A phenylalanine on a target strand, beside the start of a short helix, marks this site on the bacterial bifunctional enzyme LpxC/FabZ. The binder is a 75-residue miniprotein that pairs one of its own strands with that strand. All structures and outcomes here are computed predictions, untested by experiment.

Target sequence: MQLDFEQIKELIPQRFPFIMIDKVLEVEPGKEVTAVKNVSGNETFFLGHFPEKAIMPGALIIEAMAQTAIILFATAKETKKDDKKQIYYFGSVKARFFHPVVPGDQLKIKAVNVKSLPNGAFVSAEAFVDDKKVAEAELIFSVRNE

Starting binder: GIEVKIEDIENGVIIEIKEDGEPLLEAFLRYNPDEKSLPPAFVFYAEGELEIEYKGDKVEVEIKVREVELKFTFN

Backbone model:
């Protein structure tokens, strides 16, 4: 199943300038998602961030992985009831960074739901540029209804 | 050799790690206890690790690059 940007906006709460995911290439609901973030030289997060060399902040790579994981969870839900808003919090993040991400790169992010938790989930994510792994993370989410 | 510069700021730190003049990590970590958020930028220029744990009113951060290991607690 593929999702375009308008469909993604229906699944995740983030909006400009925090929405990171441009499209979903493949989703298996509740199991795994492969998504794309195009890194432009015109991104707001390059303003004032290392004037001599534009490098995507690692925190925003993690945010892109998190939004990919939220899509994974949101596609597993099919309800028309009065929905409680769900807010996802990090319980923990453990990430490794292998190569800088720069303008012109396309991040391909694969997120896998490794284990459901009583009030959250454990997600494994990997990010690639041109089939080279640039980052990976283990994400533990907590969920609250508000 | 490896050079580590850490500057303390309110609820945070500014970090620069270099090896022979080349950057390995640059970070600005500032915890906001009212919002329980850590919206700072960090960039790894080399292979490195970051771990963040949210423990109620505290946030613990661990950074590893080369032989350098840094640990911070914010509250």
């Amino acid at each position: 199943m593929q999702l375009d940007f308008e469909q993604i906006k229906e699944l995740i709460p983030q909006r400009f300038p925090f929405i990171m995911i441009d499209k979903v290439l493949e989703v298996e609901p509740g199991k795994e998602v492969t998504a794309v973030k195009n890194v432009s030289g015109n991104e707001t997060f390059f303003l004032g961030h290392f004037p001599e060399k534009a490098i995507m902040p690692g925190a925003l790579i993690i945010e892109a992985m998190a939004q990919t994981a939220i899509i994974l969870f949101a596609t597993a839900k099919e309800t028309k009831k009065d929905d409680k808003k769900q807010i996802y919090y990090f319980g923990s993040v453990k990430a490794r960074f292998f190569h800088p991400v720069v303008p012109g790169d396309q991040l391909k992010i694969k997120a896998v739901n490794v284990k459901s938790l009583p009030n959250g989930a454990f997600v494994s994510a990997e990010a690639f540029v041109d089939d080279k792994k640039v980052a990976e993370a283990e994400l533990i989410f907590s969920v609250r209804n508000e | 050799g490896i050079e580590v510069k850490i500057e303390d700021i309110e609820n945070g730190v500014i970090i620069e790690i270099k090896e022979d003049g080349e950057p390995l990590l640059e970070a600005f970590l500032r915890y906001n206890p009212d919002e329980k958020s850590l919206p700072p930028a960090f960039v790894f220029y080399a292979e490195g690790e970051l771990e963040i744990e949210y423990k109620g009113d505290k946030v613990e951060v661990e950074i590893k690059v080369r032989e350098v290991e840094l640990k911070f607690t914010f509250n």

Each step makes substitutions in the parent, the best design so far. Residues belong to the binder unless marked as the target's.

## Step 1: F42T, A46I

Phe42, on the fourth strand, lies against target Gly58, Ala59, Ile62 and Phe97 and makes a backbone hydrogen bond to that glycine. Loop residue Ala46 grazes target Phe97. How do threonine and isoleucine fare?

Result: The variant scores far below the parent, with no reliable placement on the target. Threonine is probably too small to replace the ring, though A46I may contribute.

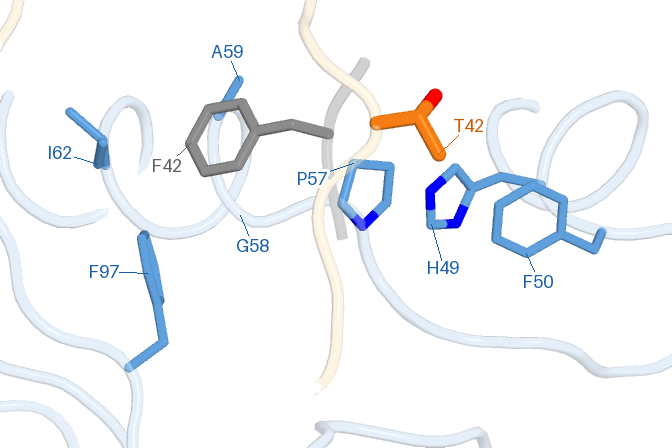
F42T near target Gly58, Ala59, Ile62 and Phe97, with the old side chain gray, the new orange and target residues blue. These views use one predicted model apiece and draw its polar contacts as dashes; the text counts only contacts that most of the models share.

## Step 2: F42M, L50M, E53P

Phe42 meets the target helix. On the fifth strand, Leu50 pairs its backbone with target Ala95, and Glu53 skims target Gly91 and Ser92. What do two methionines and a proline do?

Result: This design scores far below the parent, and its docking is uncertain. Methionine lacks a flat aromatic face and proline tends to disrupt strands, so either could be responsible.

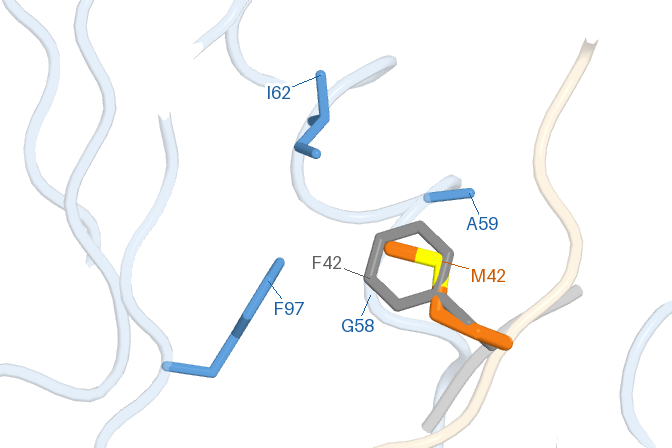
F42M beside target Gly58, Ala59, Ile62 and Phe97.

## Step 3: Y45W, E47F, E53N

In the loop, Tyr45 rests on target Ile55, while Glu47 touches target Phe98 and forms a salt bridge with target Arg96. Glu53 makes only glancing contact. How does a more aromatic loop, with asparagine at 53, compare?

Result: It scores far below the parent. No dependable complex emerges, perhaps because the rings crowd the loop and a charge pair is removed.

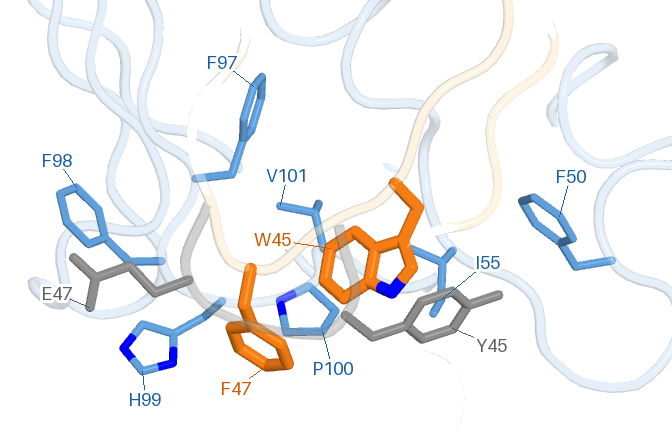
Y45W and E47F laid onto the parent's pose, near target Ile55, Phe98 and Pro100.

## Step 4: A41D, F44V, L50G

Ala41 has no steady target contact, Phe44 leans on target Phe97, and Leu50 pairs with target Ala95. What follows from adding a charge and shrinking two side chains?

Result: The variant scores far below the parent and cannot be placed with confidence. Valine may leave a gap beside target Phe97, and flexible glycine may loosen the pairing strand.

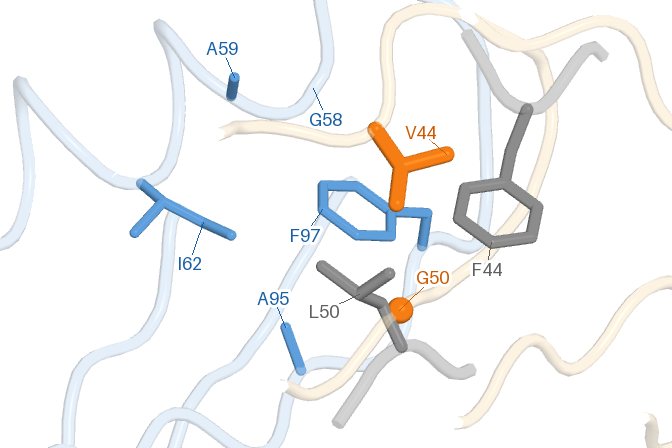
L50G and F44V overlaid on the parent's pose, with target Ile62, Ala95 and Phe97.

## Step 5: F44V, E51W

Phe44 contacts target Phe97 from the fourth strand, and Glu51 lies against target Lys94 from the fifth. What if one position loses a ring and the other gains one?

Result: The pair scores far below the parent, leaving the binding arrangement unresolved. Both F44V variants fare poorly, which suggests that this ring matters, although neither isolates it.

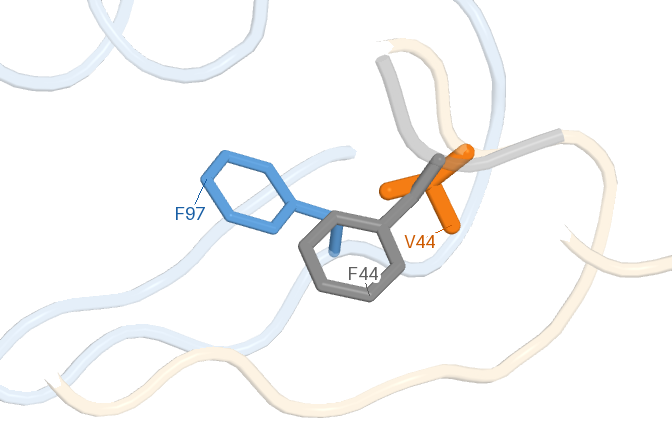
F44V next to target Phe97.

## Step 6: F42N, L50E

Phe42 touches the target's helix and Phe97, while Leu50 hydrogen-bonds through its backbone to target Ala95. How do polar replacements perform?

Result: They score far below the parent, without a trustworthy pose. Burying an amide or a carboxylate against this nonpolar patch would probably cost hydrogen bonds to water with little in return.

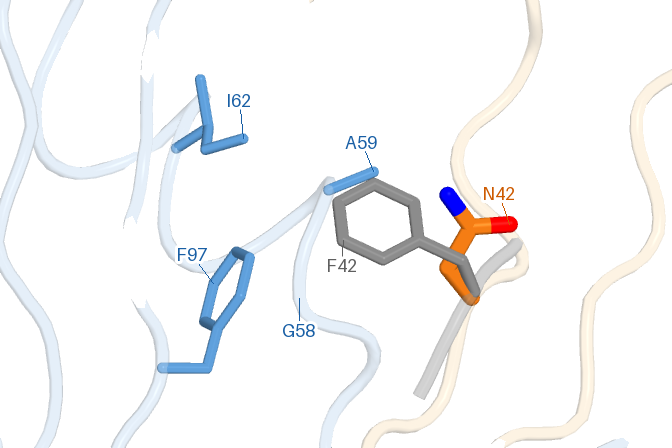
F42N facing target Gly58, Ala59, Ile62 and Phe97.

## Step 7: Y45I, A46Y, I52M

Tyr45 sits on target Ile55, Ala46 brushes target Phe97, and Ile52 pairs with target Val93. What happens when the tyrosine moves along by one position and methionine enters at 52?

Result: The design scores below the parent. Ile45 reaches target Phe97, and Met52 adds packing on target Val93. Tyr46 contacts target Ile55 and Pro100 and hydrogen-bonds to target Lys53 and the backbone of target His99. However, the binder shifts: Phe42 leaves target Gly58 and Ala59, and Val43 takes over its backbone bond. That displacement may outweigh the new contacts.

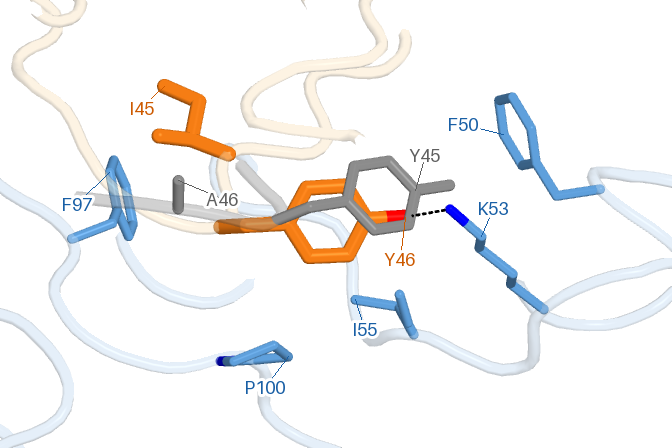
A46Y and Y45I among target Lys53, Ile55, Phe97 and Pro100.

## Step 8: F44H, E47R, E49T

Phe44 touches target Phe97, and both Glu47 and Glu49 form salt bridges with target Arg96. What is the effect of a more polar ring and the replacement of both acids?

Result: The combination scores far below the parent, and no convincing fit is found. Arg47 may repel target Arg96, Thr49 cannot balance that charge, and histidine may pack less well.

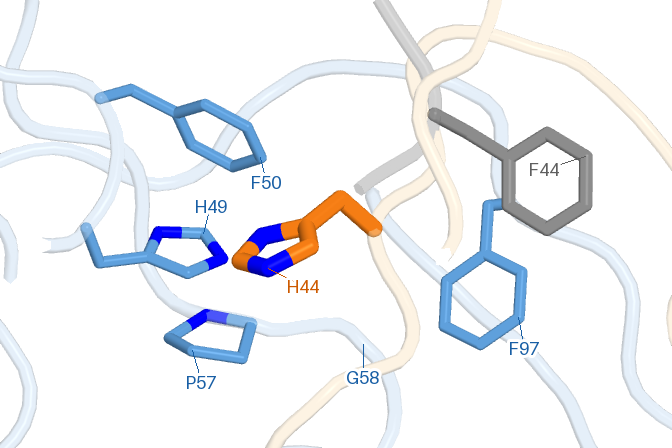
F44H superimposed on the parent's pose, near target Pro57, Gly58 and Phe97.

## Step 9: A41D, L50I

Ala41, on the fourth strand, lacks a steady partner, and Leu50 pairs with target Ala95. Where do aspartate and isoleucine leave the design?

Result: It scores far above the parent, and both substitutions carry forward. Asp41 hydrogen-bonds to target His49, Ile50 keeps the backbone pairing, and Glu49 gains a salt bridge to target Lys94. The polar contacts and isoleucine's preference for strands may both help. A41D also appears in step 4, where its companions probably mask any benefit.

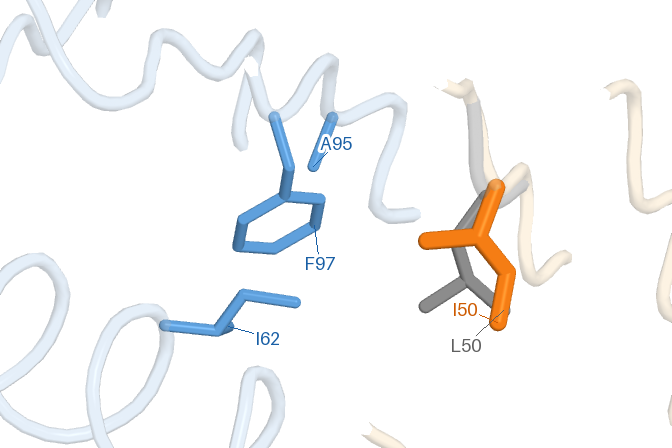
L50I with target Ile62, Ala95 and Phe97.

## Step 10: E26R, Y45I, E47P

Glu26, on the third strand, rests against target Phe50. Tyr45 meets target Ile55, and Glu47 engages target Arg96 and Phe98. What comes of a charge reversal and a remodelled loop?

Result: The variant scores about level with the parent, which stays. Arg26 adds a salt bridge to target Glu52, but Pro47 loses the one to target Arg96, and Ile45 only grazes the target. Gains and losses may cancel.

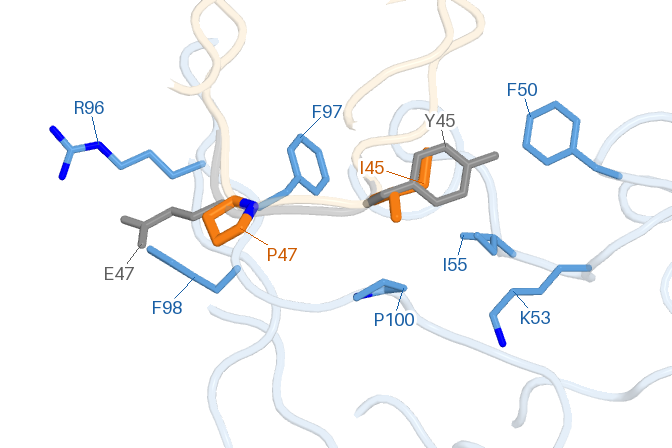
E47P and Y45I near target Ile55, Arg96, Phe98 and Pro100.

## Step 11: E16V, E26R, N32D

Glu26 touches target Phe50, while Glu16 and Asn32, on the second and third strands, have no lasting target contacts. How does the charge reversal fare in this company?

Result: This version scores above the parent and replaces it. Arg26 keeps the packing and forms a salt bridge with target Glu52, plausibly turning repulsion into attraction. Val16 and Asp32 make no steady contact, but could contribute indirectly.

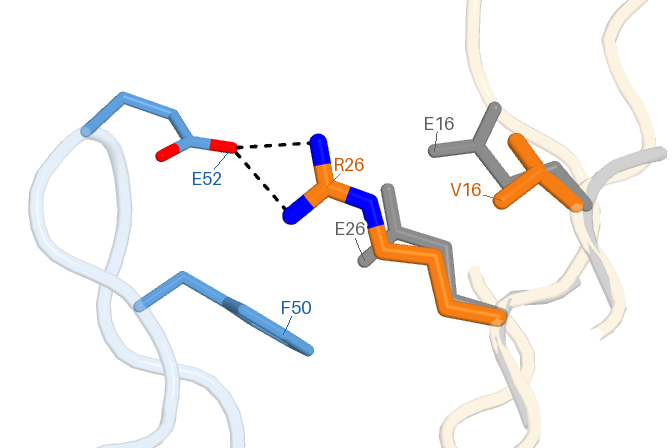
E26R and E16V, shown with target Phe50 and Glu52.

## Step 12: D41R, F42Y, I52L

Asp41 hydrogen-bonds to target His49, Phe42 reaches target Ile62 in the helix, and Ile52 pairs with target Val93. What do arginine, tyrosine and leucine bring?

Result: Together they score far below the parent. Arg41 loses the hydrogen bond, and Tyr42 gains one to the backbone of target Ala59 but leaves target Ile62. Leu52 adds packing on target Val93, while Tyr54 loses packing on target Gly91. Removing the aspartate and accommodating a hydroxyl are plausible costs.

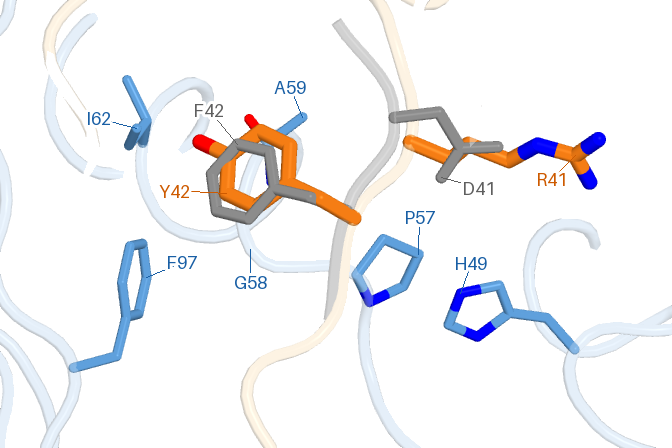
F42Y and D41R beside target His49, Ala59, Ile62 and Phe97.

## Step 13: D41P, V43A, E51A

Asp41 bonds to target His49, Val43 nestles against target Phe50 and Ile55, and Glu51 contacts target Lys94. How do a proline and two alanines compare?

Result: The design scores far below the parent. Pro41 loses the hydrogen bond, Ala43 retains only target Phe50, and Ala51 hardly reaches the target. The bridge from Glu49 to target Lys94 also disappears. New contacts from Pro39 to target Ala59 and Phe90 apparently cannot compensate.

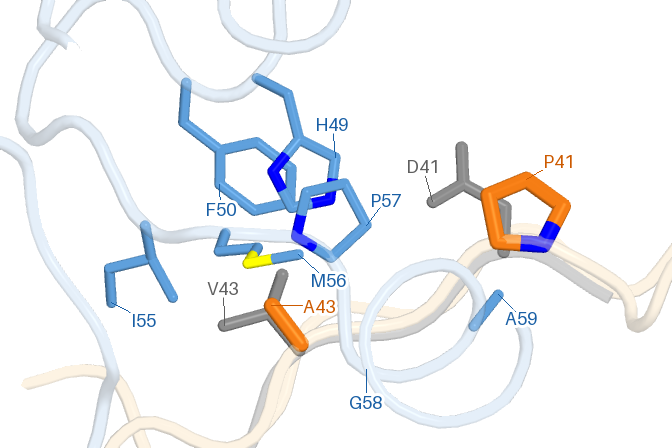
V43A and D41P near target His49, Phe50, Ile55 and Ala59.

## Step 14: F42N, Y45F, E53K

Phe42 spans the target's helix and Phe97, Tyr45 touches target Ile55, and Glu53 skirts target Gly91 and Ser92. What happens with asparagine, phenylalanine and lysine?

Result: The variant scores far below the parent. Asn42 keeps the backbone bond to target Gly58 but loses target Ala59, Ile62 and Phe97. Phe45 adds contact with target Phe50, and Lys53 stays peripheral. This suggests that position 42 needs side-chain packing as well as its backbone bond.

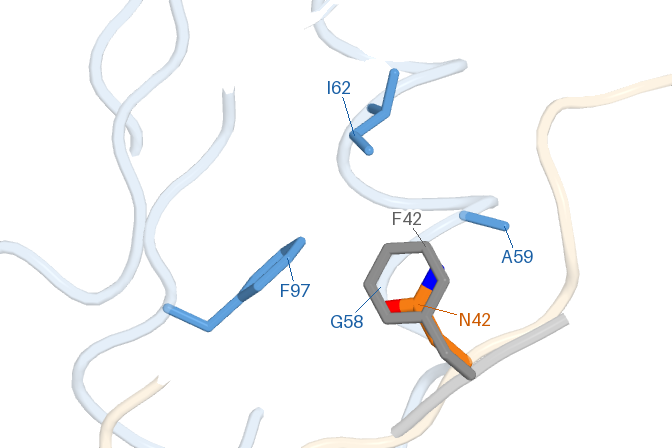
F42N alongside target Gly58, Ala59, Ile62 and Phe97.

## Step 15: V43I, I50L

Val43 lies against target Phe50 and Ile55, and Ile50 pairs with target Ala95. How does the design respond to two conservative substitutions?

Result: It scores far below the parent. Ile43 adds contact with target Pro57 and Leu50 keeps the pairing, but Glu49 loses its bridge to target Lys94. These modest changes hardly explain so large a drop, though with step 9 they hint that isoleucine suits position 50.

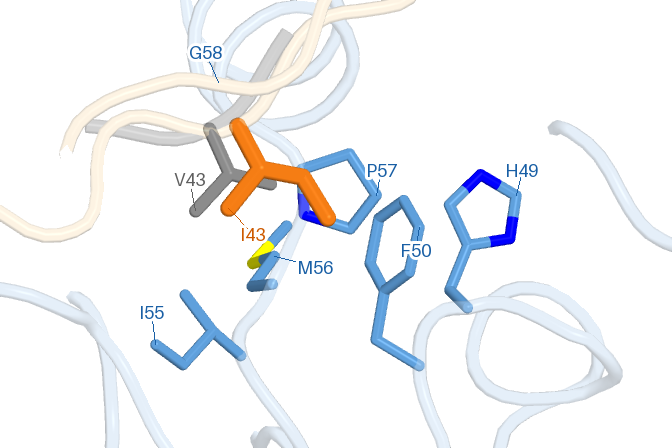
V43I among target Phe50, Ile55 and Pro57.

## Step 16: R26D, I50L, Y54F

Arg26 engages target Phe50 and Glu52, and Ile50 pairs with target Ala95. Further along that strand, Tyr54 lies on target Phe90 and Gly91, with a backbone bond to the latter. How do aspartate, leucine and phenylalanine perform?

Result: The set scores far below the parent. Asp26 loses the salt bridge and most contact with target Phe50, while Leu50 and Phe54 preserve their positions' contacts. The charge reversal is a likely cost, possibly compounded by I50L.

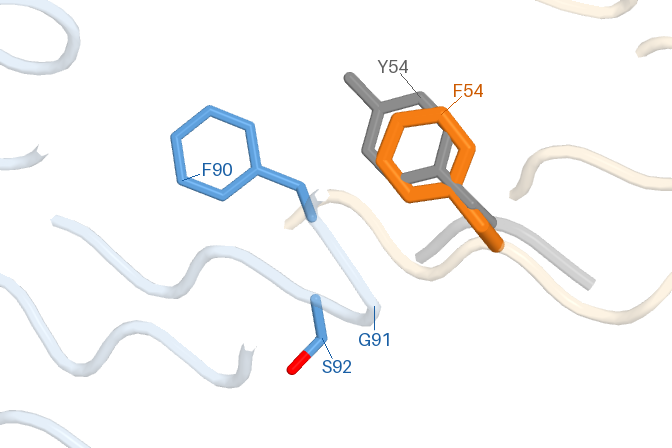
Y54F against target Phe90, Gly91 and Ser92.

## Step 17: R26D, K36N

Arg26 rests on target Phe50 and pairs its charge with target Glu52. Lys36, on the fourth strand, has no steady target partner. What follows when both positive charges go?

Result: This design scores below the parent. Asp26 again loses the bridge and most packing, Asn36 stays unengaged, and Val43 gains contact with target His49. A short acid near target Glu52 is the likeliest cause, and the larger drop in step 16 suggests an added cost from its other substitutions.

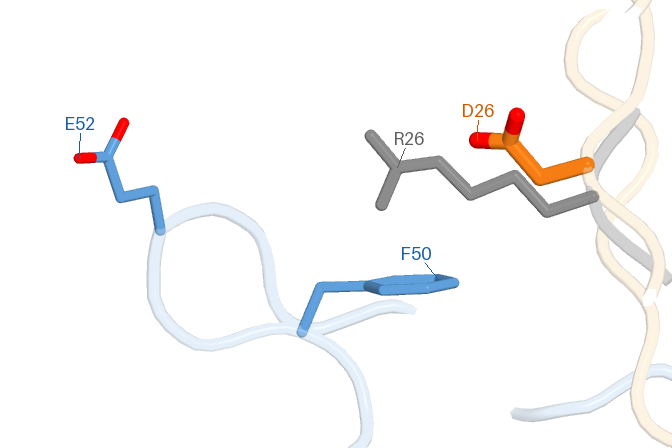
R26D beside target Phe50 and Glu52.

## Step 18: P39Y, P40Q, E47P

On the fourth strand, Pro39 has no regular target contact and Pro40 brushes target Ala59. In this parent, Glu47 rests on target Phe98. What if two prolines leave the strand and one enters the loop?

Result: The variant scores above the parent, and all three substitutions are kept. Tyr39 makes no steady contact, and Gln40 and Pro47 only skim the target. Phe42 loses target Ile62, and Glu49 loses its bridge to target Lys94. The contacts do not explain the gain; a more regular strand or a stiffer loop might.

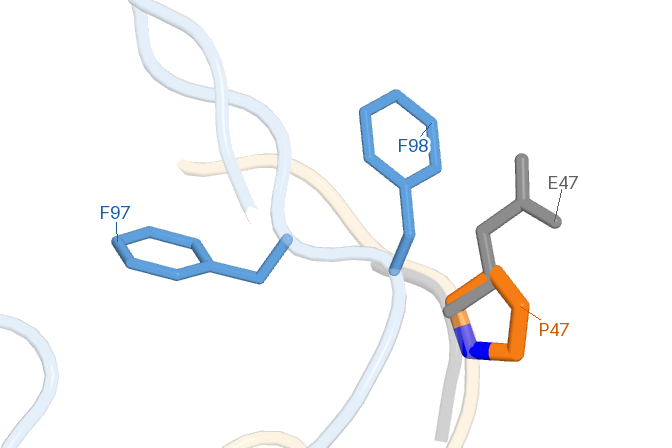
E47P near target Phe97 and Phe98.

## The resulting design

The best design comes from step 18 and scores far above the start, with a confidently predicted interface. It carries E16V, E26R, N32D, P39Y, P40Q, A41D, E47P and L50I.

Final binder: GIEVKIEDIENGVIIVIKEDGEPLLRAFLRYDPDEKSLYQDFVFYAPGEIEIEYKGDKVEVEIKVREVELKFTFN

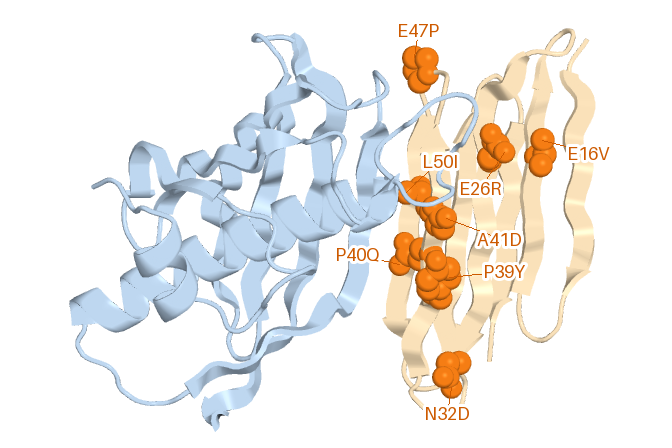
The final complex, with the target pale blue, the binder pale orange and side chains that differ from the start as orange spheres.

## What this target wants

The predictions favor a binder strand whose positions 48, 50, 52 and 54 pair through the backbone with target Phe97, Ala95, Val93 and Gly91, preferably with isoleucine at 50. Beside it, they favor phenylalanines at 42 and 44 against target Phe97, with Phe42 also seated on target Gly58 and Ala59. Val43 and Tyr45 extend this nonpolar cover over the target's Phe50 and Ile55 loop.

Around that core, the favored side chains complement the target's polar groups: Arg26 for target Glu52, Asp41 for target His49, and Glu49 for target Arg96.

Designs score lower when they replace either phenylalanine, put aspartate at 26, remove Asp41, or introduce glycine at 50 or proline at 53. Because every step combines substitutions, these individual preferences remain inferences. Overall, the predictions favor keeping the aromatic core and strand pairing in place while matching the polar groups at their edges.